A binder for this site on a Tfx family DNA-binding protein from Methanoregula has to handle a chemically mixed surface. Hydrophobic side chains from helices and loops lie among acidic residues and arginines, so covering the greasy parts risks burying a charge without a partner. The binder is a nanobody, and both chains are numbered sequentially, without an antibody numbering scheme. All structures and binding outcomes here are computed predictions rather than measurements.

Target: MLKKNSILTNRQKEVLRYRRDGLAQWQVAQILNVSESAISVVERAAKKNIRLAKKTLDAFYTMDARFFCTIKEGANLFEAIVMIADEANKAGFTITADPVELVRQLRTENPECINDQAVRGYIKVFIRDNGQVYFECFYE

Starting nanobody: QVQLVESGGGLVQAGGSLRLSCAASGFKGRKYNMYWYRQAPGKEREWVAAIIKDGDYQEYADSVKGRFTISRDNAKNTVYLQMNSLKPEDTAVYYCYVYSGGAYWGQGTQVTVSA

Predicted starting complex, target first:
Amino acid sequence: MLKKNSILTNRQKEVLRYRRDGLAQWQVAQILNVSESAISVVERAAKKNIRLAKKTLDAFYTMDARFFCTIKEGANLFEAIVMIADEANKAGFTITADPVELVRQLRTENPECINDQAVRGYIKVFIRDNGQVYFECFYE
Amino acid sequence: QVQLVESGGGLVQAGGSLRLSCAASGFKGRKYNMYWYRQAPGKEREWVAAIIKDGDYQEYADSVKGRFTISRDNAKNTVYLQMNSLKPEDTAVYYCYVYSGGAYWGQGTQVTVSA
Repeated sequence: MLKKNSILTNRQKEVLRYRRDGLAQWQVAQILNVSESAISVVERAAKKNIRLAKKTLDAFYTMDARFFCTIKEGANLFEAIVMIADEANKAGFTITADPVELVRQLRTENPECINDQAVRGYIKVFIRDNGQVYFECFYE
Repeated sequence: QVQLVESGGGLVQAGGSLRLSCAASGFKGRKYNMYWYRQAPGKEREWVAAIIKDGDYQEYADSVKGRFTISRDNAKNTVYLQMNSLKPEDTAVYYCYVYSGGAYWGQGTQVTVSA
């Protein structure tokens, strides 16, 4: 029986690997002996699969967490995150991560909703009983 | 218990400089990230700068980049905000903030920049 390791196809993994190594799409196309447009299609499909997998995990992790607030378009990350930490502390919760750690988490996991220091779209904030924070990003 | 005390505020003319200090106590040798915020009358509190406890990483709001410098002296448990080329829109109460098992705010120091 075949055991599925990921929703990414082997071709998608291969293209992403070259791209993370710094090769441009035309360089990957030369290596794989296909058109640049074919590489573009594969990469776009790979990125879509990654986004959907993240949203699946978002849904799973938020099932038993409390919705706390929404961070709106244009909000500064440090202003929003510190306000969240302060309000959660007043409510009797202790967030386990420092604001700079939460900002780094947002930038790493939700780059599509971040424009440098500000939010694009909006972000729903969930807090678990153990103080872990989870973000659900919405843009477009 | 954790306490944060800001100082160094005052009245200054546009184009002038001020240096704010935030003295922290009660961390029992623990290192902490520090943040500067400000609040002008009738406005929401806004982030100004951040400095990481163990690194040389600092980050600044776009409105103050190139004019303000955050620094720390860990031996004195003090974080500084050097404010140069001050503008009237910099007028605010400046607060320091630490998150360490909870949120801690200083009482604030007034900065007033006259035209």

At the start, the nanobody's Tyr35, Tyr37 and Trp47 gather around target Phe78, while its Tyr97 and Trp105 rest on target Val82. Each design is compared with the parent sequence, meaning the best one so far.

I52D/G102R likely favors complex formation. In CDR2, Ile52 lies against target Val100, whereas Asp52 has no stable partner. In CDR3, Gly102 only grazes target Asn89, and Arg102 makes no lasting contact. Elsewhere, binder Asn33 settles against Val100 and Ala50 against Phe78, while Trp105 loses its hydrogen bond to target Asp86. The mutated residues' own contacts do not explain the gain, but this design becomes the parent.

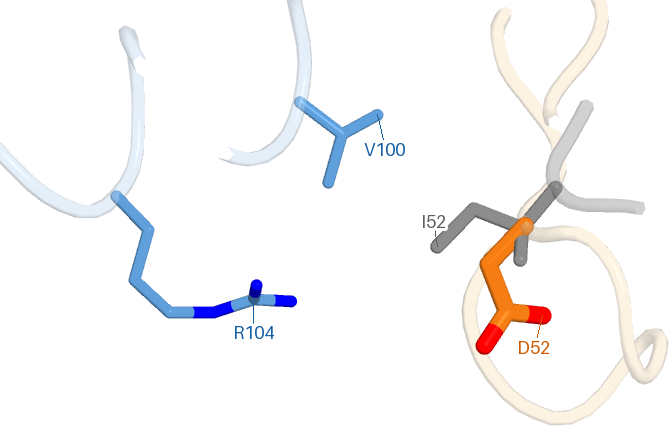
I52D near target Val100 and Arg104, with the old side chain in gray, the new one in orange and target residues in blue. The close-ups each come from a single predicted structure, whose polar contacts are dashed; the text counts only contacts that most of the models share.

Y35Q/Y57S/Y99R makes for a much worse predicted binder. Tyr35 in CDR1 covers target Phe78, Pro99 and Val100 and hydrogen bonds to Asp98 and the Val100 backbone; glutamine keeps only Phe78. In CDR3, Tyr99 lies on target Ala85, Ile95 and Pro99 and bonds to the Ile95 backbone, whereas arginine just bonds to the Thr96 backbone. Ser57 gives up the tyrosine's faint CDR2 contacts, and the pose shifts. Stripping so much aromatic surface from a hydrophobic patch is the probable cause.

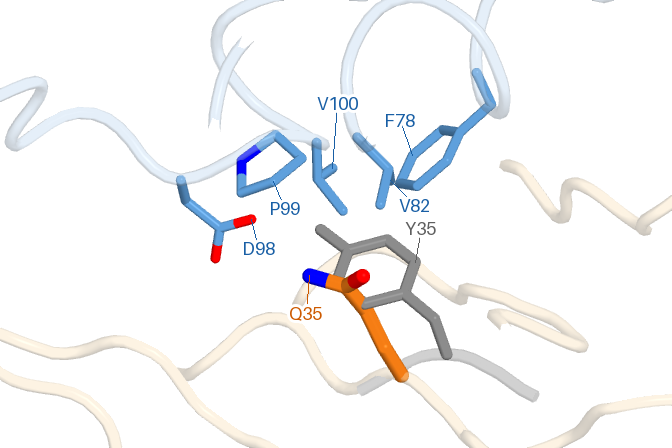
Y35Q with target Phe78, Val82, Asp98, Pro99 and Val100.

Predicted binding strength for N33Q/Y35T/Y99F is lower than for the parent. In CDR1, Gln33 trades asparagine's hydrogen bond to target Asp98 for one to the Val100 backbone, and Thr35 makes no steady contact. Phe99 preserves the tyrosine's packing but has no hydroxyl for the target's Ile95 backbone. Any of these changes could contribute.

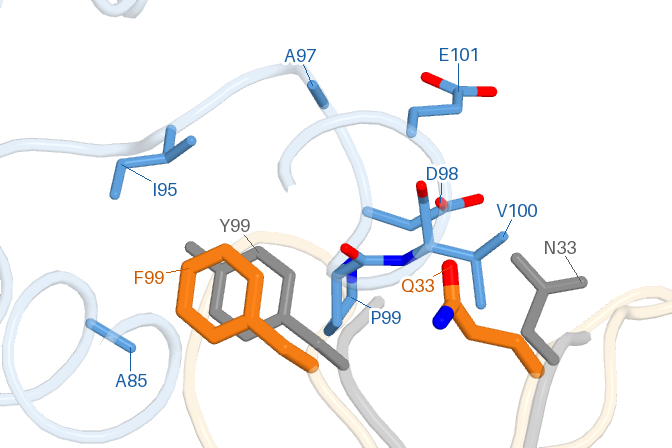
Y99F and N33Q with target Ala85, Ile95, Asp98, Pro99 and Val100.

In silico, the affinity of N33M/G101H falls far below the parent's. No reliable pose emerges, so the new contacts are unknown. Methionine cannot reproduce Asn33's hydrogen bond to target Asp98, and histidine adds bulk to CDR3 where Gly101 just brushes target Thr94. Either might be responsible.

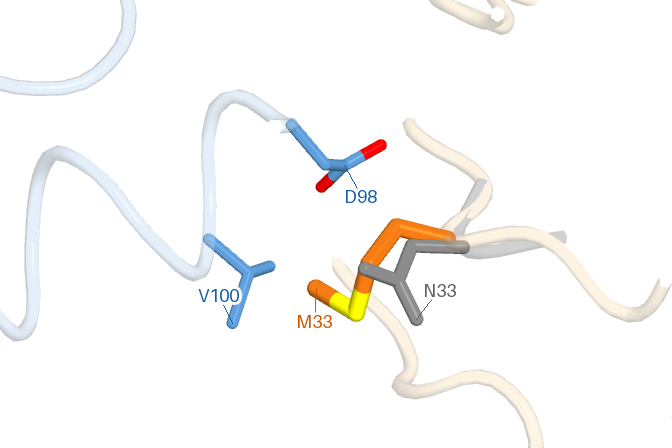
N33M laid onto the parent's pose, with target Asp98 and Val100.

N33Y/Y97H pushes predicted binding sharply downward, again leaving no trustworthy pose. A large ring may not fit where Asn33 meets target Asp98 and Val100. Histidine is also a smaller, more polar cover for target Val82 than CDR3's Tyr97.

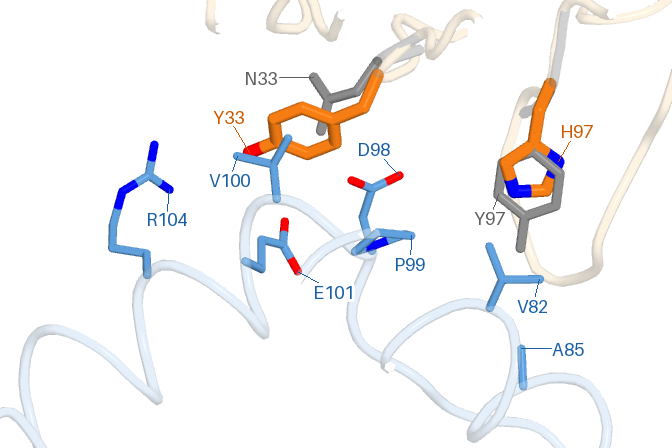
N33Y and Y97H laid onto the parent's pose, with target Val82, Ala85, Asp98, Pro99 and Val100.

The K28T/Y57E/A103N variant shows better predicted binding. Position 28 in CDR1 has no steady target contact before or after. Tyr57 only skims target Phe78, Val100 and Arg107, but Glu57 forms a salt bridge with target Arg104. In CDR3, Asn103 hydrogen bonds to the target's Val82 backbone, where alanine had no partner. Binder Tyr97 also gains contact with target Pro99. The new polar pairings plausibly account for the gain, although neither is isolated here, and all three mutations enter the parent.

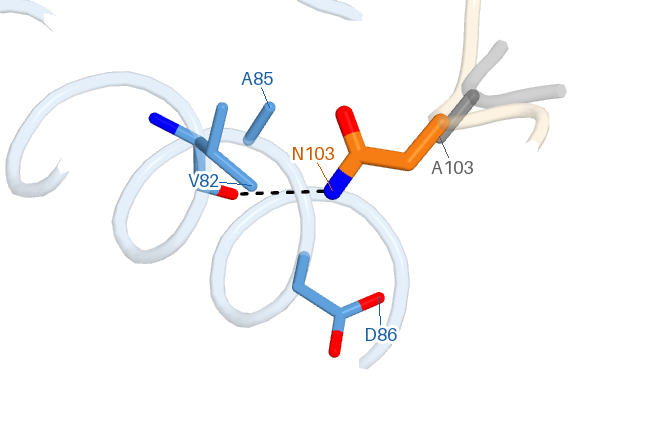
A103N with target Val82, Ala85 and Asp86.

Y35L likely leaves complex formation about where it was. Leucine retains target Phe78 but gives up the tyrosine's hydrogen bonds and its contact with Pro99 and Val100, while binder Tyr99 picks up target Asp98. Those hydrogen bonds therefore seem dispensable, at least when a suitable hydrophobic side chain still meets Phe78. The parent keeps Tyr35.

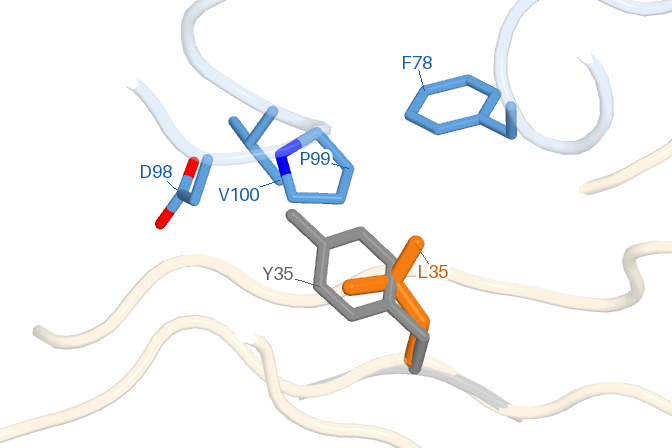
Y35L with target Phe78, Asp98, Pro99 and Val100.

Against the target, N103Q is predicted to make a far worse binder. With an extra methylene, the amide leaves the target's Val82 backbone and bonds to Asp86, and the side chain rests on Ala85. Binder Tyr35 also loses its bond to target Asp98. Since the functional group is the same, this single mutation suggests that reach and geometry matter at 103.

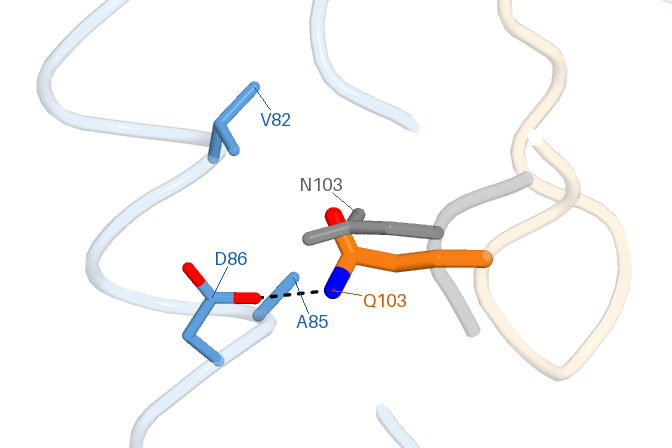
N103Q with target Val82, Ala85 and Asp86.

Computed binding strength for A50E seems level with the parent's. Ala50 in CDR2 hardly reaches target Phe78, while glutamate forms a salt bridge with target Arg104. However, the pose shifts, and binder Asn33 loses its hold on target Asp98 and Val100. The gains and losses may simply cancel, and Ala50 stays.

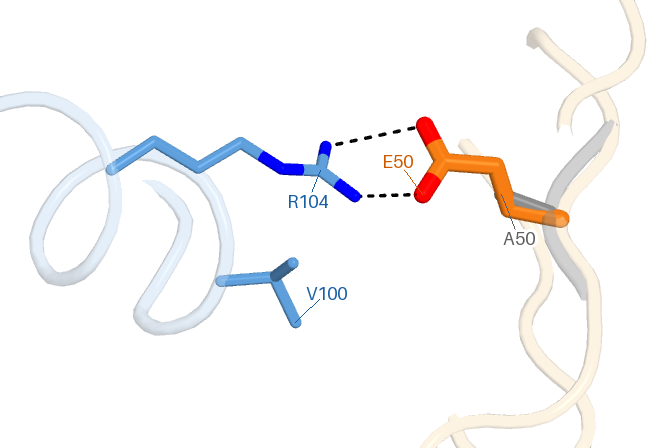
A50E with target Val100 and Arg104, the old binder laid onto the new pose.

In silico, R102S/N103G has much lower affinity than the parent. Ser102 hydrogen bonds to target Asn89, which arginine only grazes, and binder Trp105 regains its bond to target Asp86. But Gly103 cannot make asparagine's bond to the Val82 backbone, and binder Tyr97 comes off target Pro99. Losing Asn103 is the natural suspect, given the glutamine result, though position 102 may share the blame.

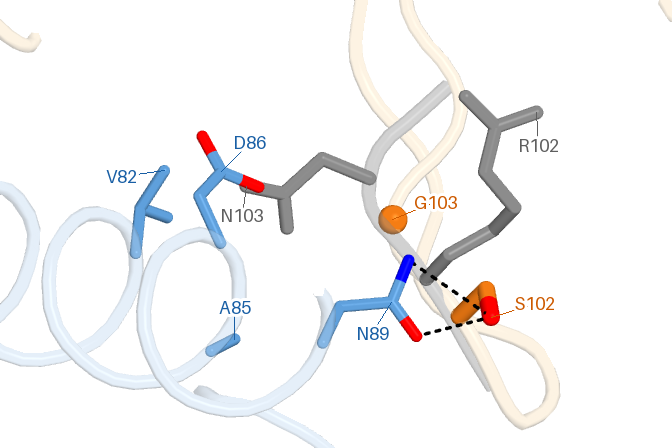
N103G and R102S with target Val82, Ala85, Asp86 and Asn89.

N103V drives predicted binding steeply downward, and no dependable pose is found. Valine is close to asparagine in size, but it is branched near the main chain and cannot hydrogen bond to the target's Val82 backbone. Size alone apparently does not satisfy this position.

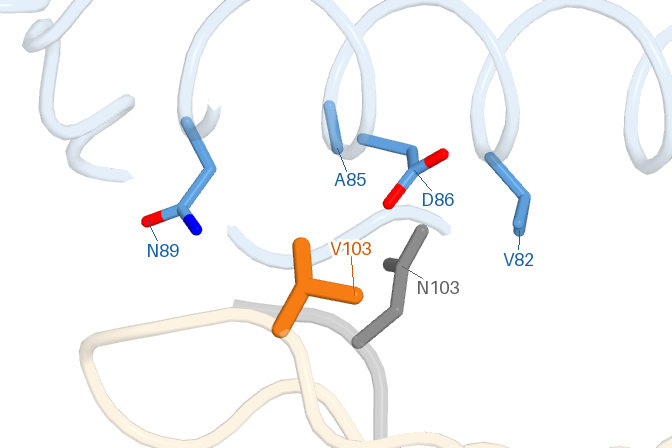
N103V with target Val82, Ala85, Asp86 and Asn89.

The E57Y/Y99W/N103S variant shows far poorer modelled binding. Restoring Tyr57 removes the salt bridge to target Arg104. Trp99 keeps the hydrophobic contacts and extends to target Asp98, but loses the bond to the Ile95 backbone. Ser103 merely brushes target Ala85 and Asp86 instead of bonding to Val82. Each mutation removes a polar interaction, and the larger ring evidently does not compensate.

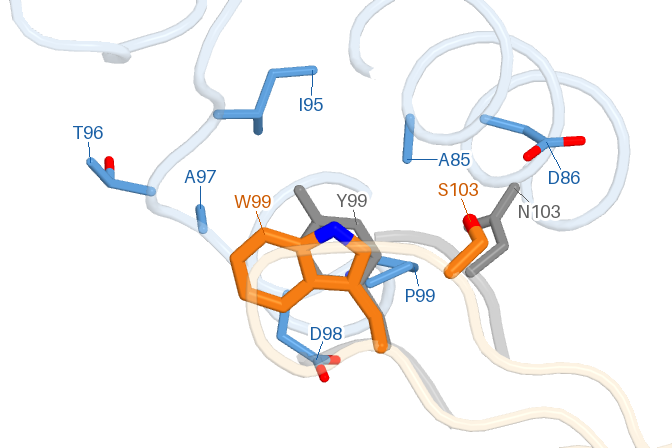
Y99W and N103S with target Ala85, Asp86, Ile95, Asp98 and Pro99.

Y35F/R102I likely disfavors complex formation. Phe35 keeps the tyrosine's packing and adds target Ile81, but loses its hydrogen bonds. Ile102 sits against target Asn89 more fully than arginine does. Meanwhile, packing is lost between binder Asn33 and target Asp98, Trp47 and Glu79, and Tyr97 and Pro99. Because Leu35 is tolerated, the missing hydroxyl is an insufficient explanation; these wider losses or the change at 102 may matter.

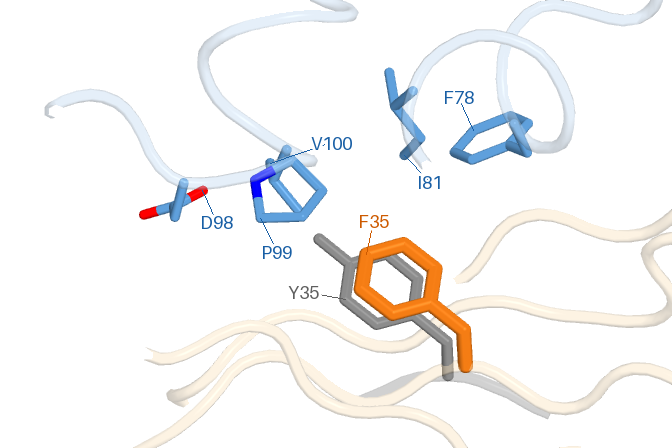
Y35F with target Phe78, Ile81, Asp98, Pro99 and Val100.

Y35W/E59G makes for a much worse binder in the prediction. Trp35 touches target Pro99 and Val100 but loses Phe78 and the tyrosine's hydrogen bonds. In CDR2, glycine gives up Glu59's packing on Phe78 and its salt bridge with target Arg107. The pose shifts, breaking backbone hydrogen bonds between framework Tyr37 and target Phe78 and between Trp47 and target Glu79. Binder Asp52 and Glu57 find new salt bridges, but these apparently cannot replace the grip around Phe78.

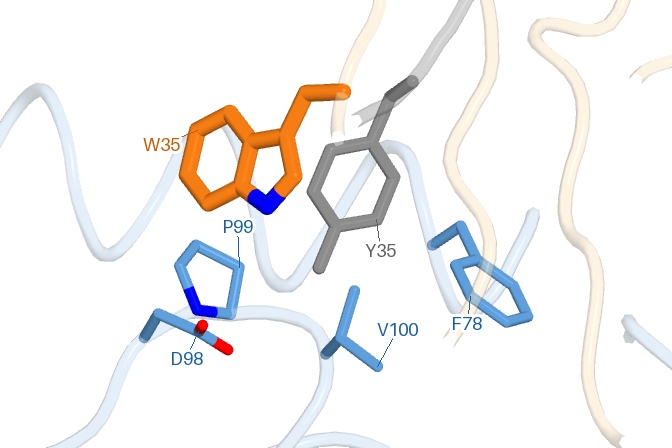
Y35W with target Phe78, Asp98, Pro99 and Val100.

Predicted binding strength for D52T is higher than for the parent. Asp52 has no stable partner, and threonine makes only light contact with target Val100, so the contacts explain little. Replacing an unpaired charge with a small neutral group may make it cheaper to shed water beside that hydrophobic residue. Thr52 joins the parent.

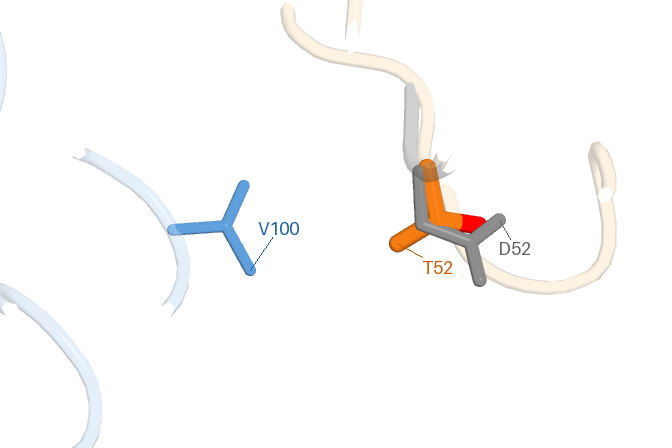
D52T with target Val100.

In silico, T52Y/Y99S/G101A declines drastically in affinity relative to the parent, with no credible pose. Tyr52 puts a large ring where threonine just reaches target Val100, and Ser99 removes the ring covering target Ala85, Ile95 and Pro99. Ala101 may constrain the backbone where glycine hydrogen bonds to target Asn89. Their effects cannot be separated.

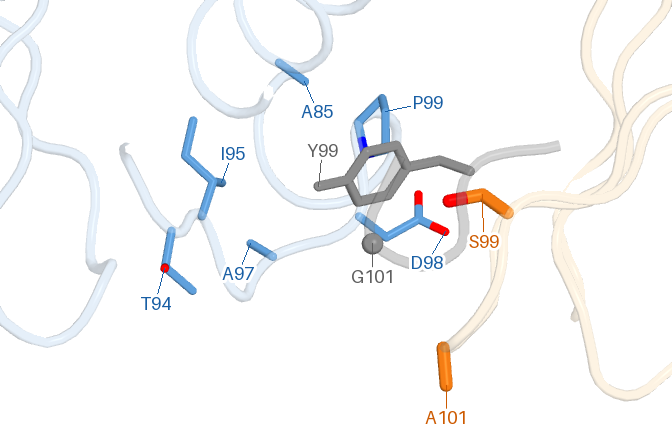
Y99S and G101A with target Ala85, Thr94, Ile95, Asp98 and Pro99.

The best design overall carries K28T/I52T/Y57E/G102R/A103N. It is predicted to bind far better than the starting nanobody, and its interface is modelled with confidence.

Final nanobody: QVQLVESGGGLVQAGGSLRLSCAASGFTGRKYNMYWYRQAPGKEREWVAAITKDGDEQEYADSVKGRFTISRDNAKNTVYLQMNSLKPEDTAVYYCYVYSGRNYWGQGTQVTVSA

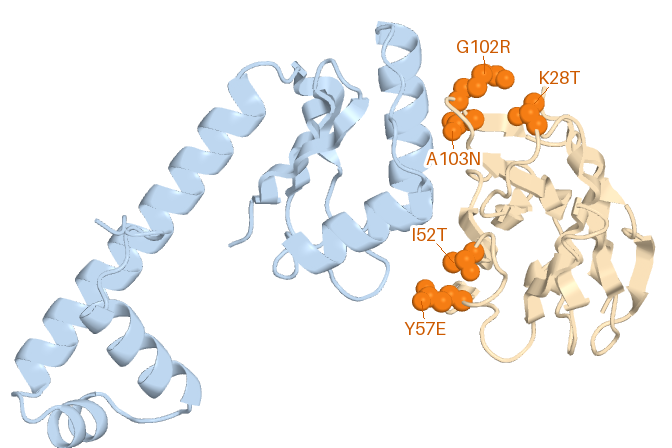
The final complex, with the target in pale blue, the binder in pale orange and side chains that differ from the start as orange spheres.

The predictions favor a binder that covers the target's hydrophobic residues with aromatic side chains. Tyr35, Tyr37 and Trp47 surround target Phe78, Tyr97 and Trp105 meet Val82, and Tyr99 spans Ala85, Ile95 and Pro99 while bonding to the Ile95 backbone. Leucine can stand in at 35, but the framework aromatics are never varied, so their value is inferred from contacts alone.

Around that core, the predictions favor well-placed polar groups. Binder Asn33 pairs with target Asp98, and Glu57 and Glu59 pair with Arg104 and Arg107. The clearest preference is for Asn103, which in the final model bonds to both the target's Val82 backbone and Asp86. Threonine is preferred to aspartate at 52, and Gly101 is worth keeping for its backbone bond to target Asn89.

The changes to avoid are glutamine or valine at 103 and, less certainly because they appear only in combinations, larger residues at 33 or 101 and replacements for Tyr99. An added salt bridge may bring no predicted gain if the binder has to shift to make it.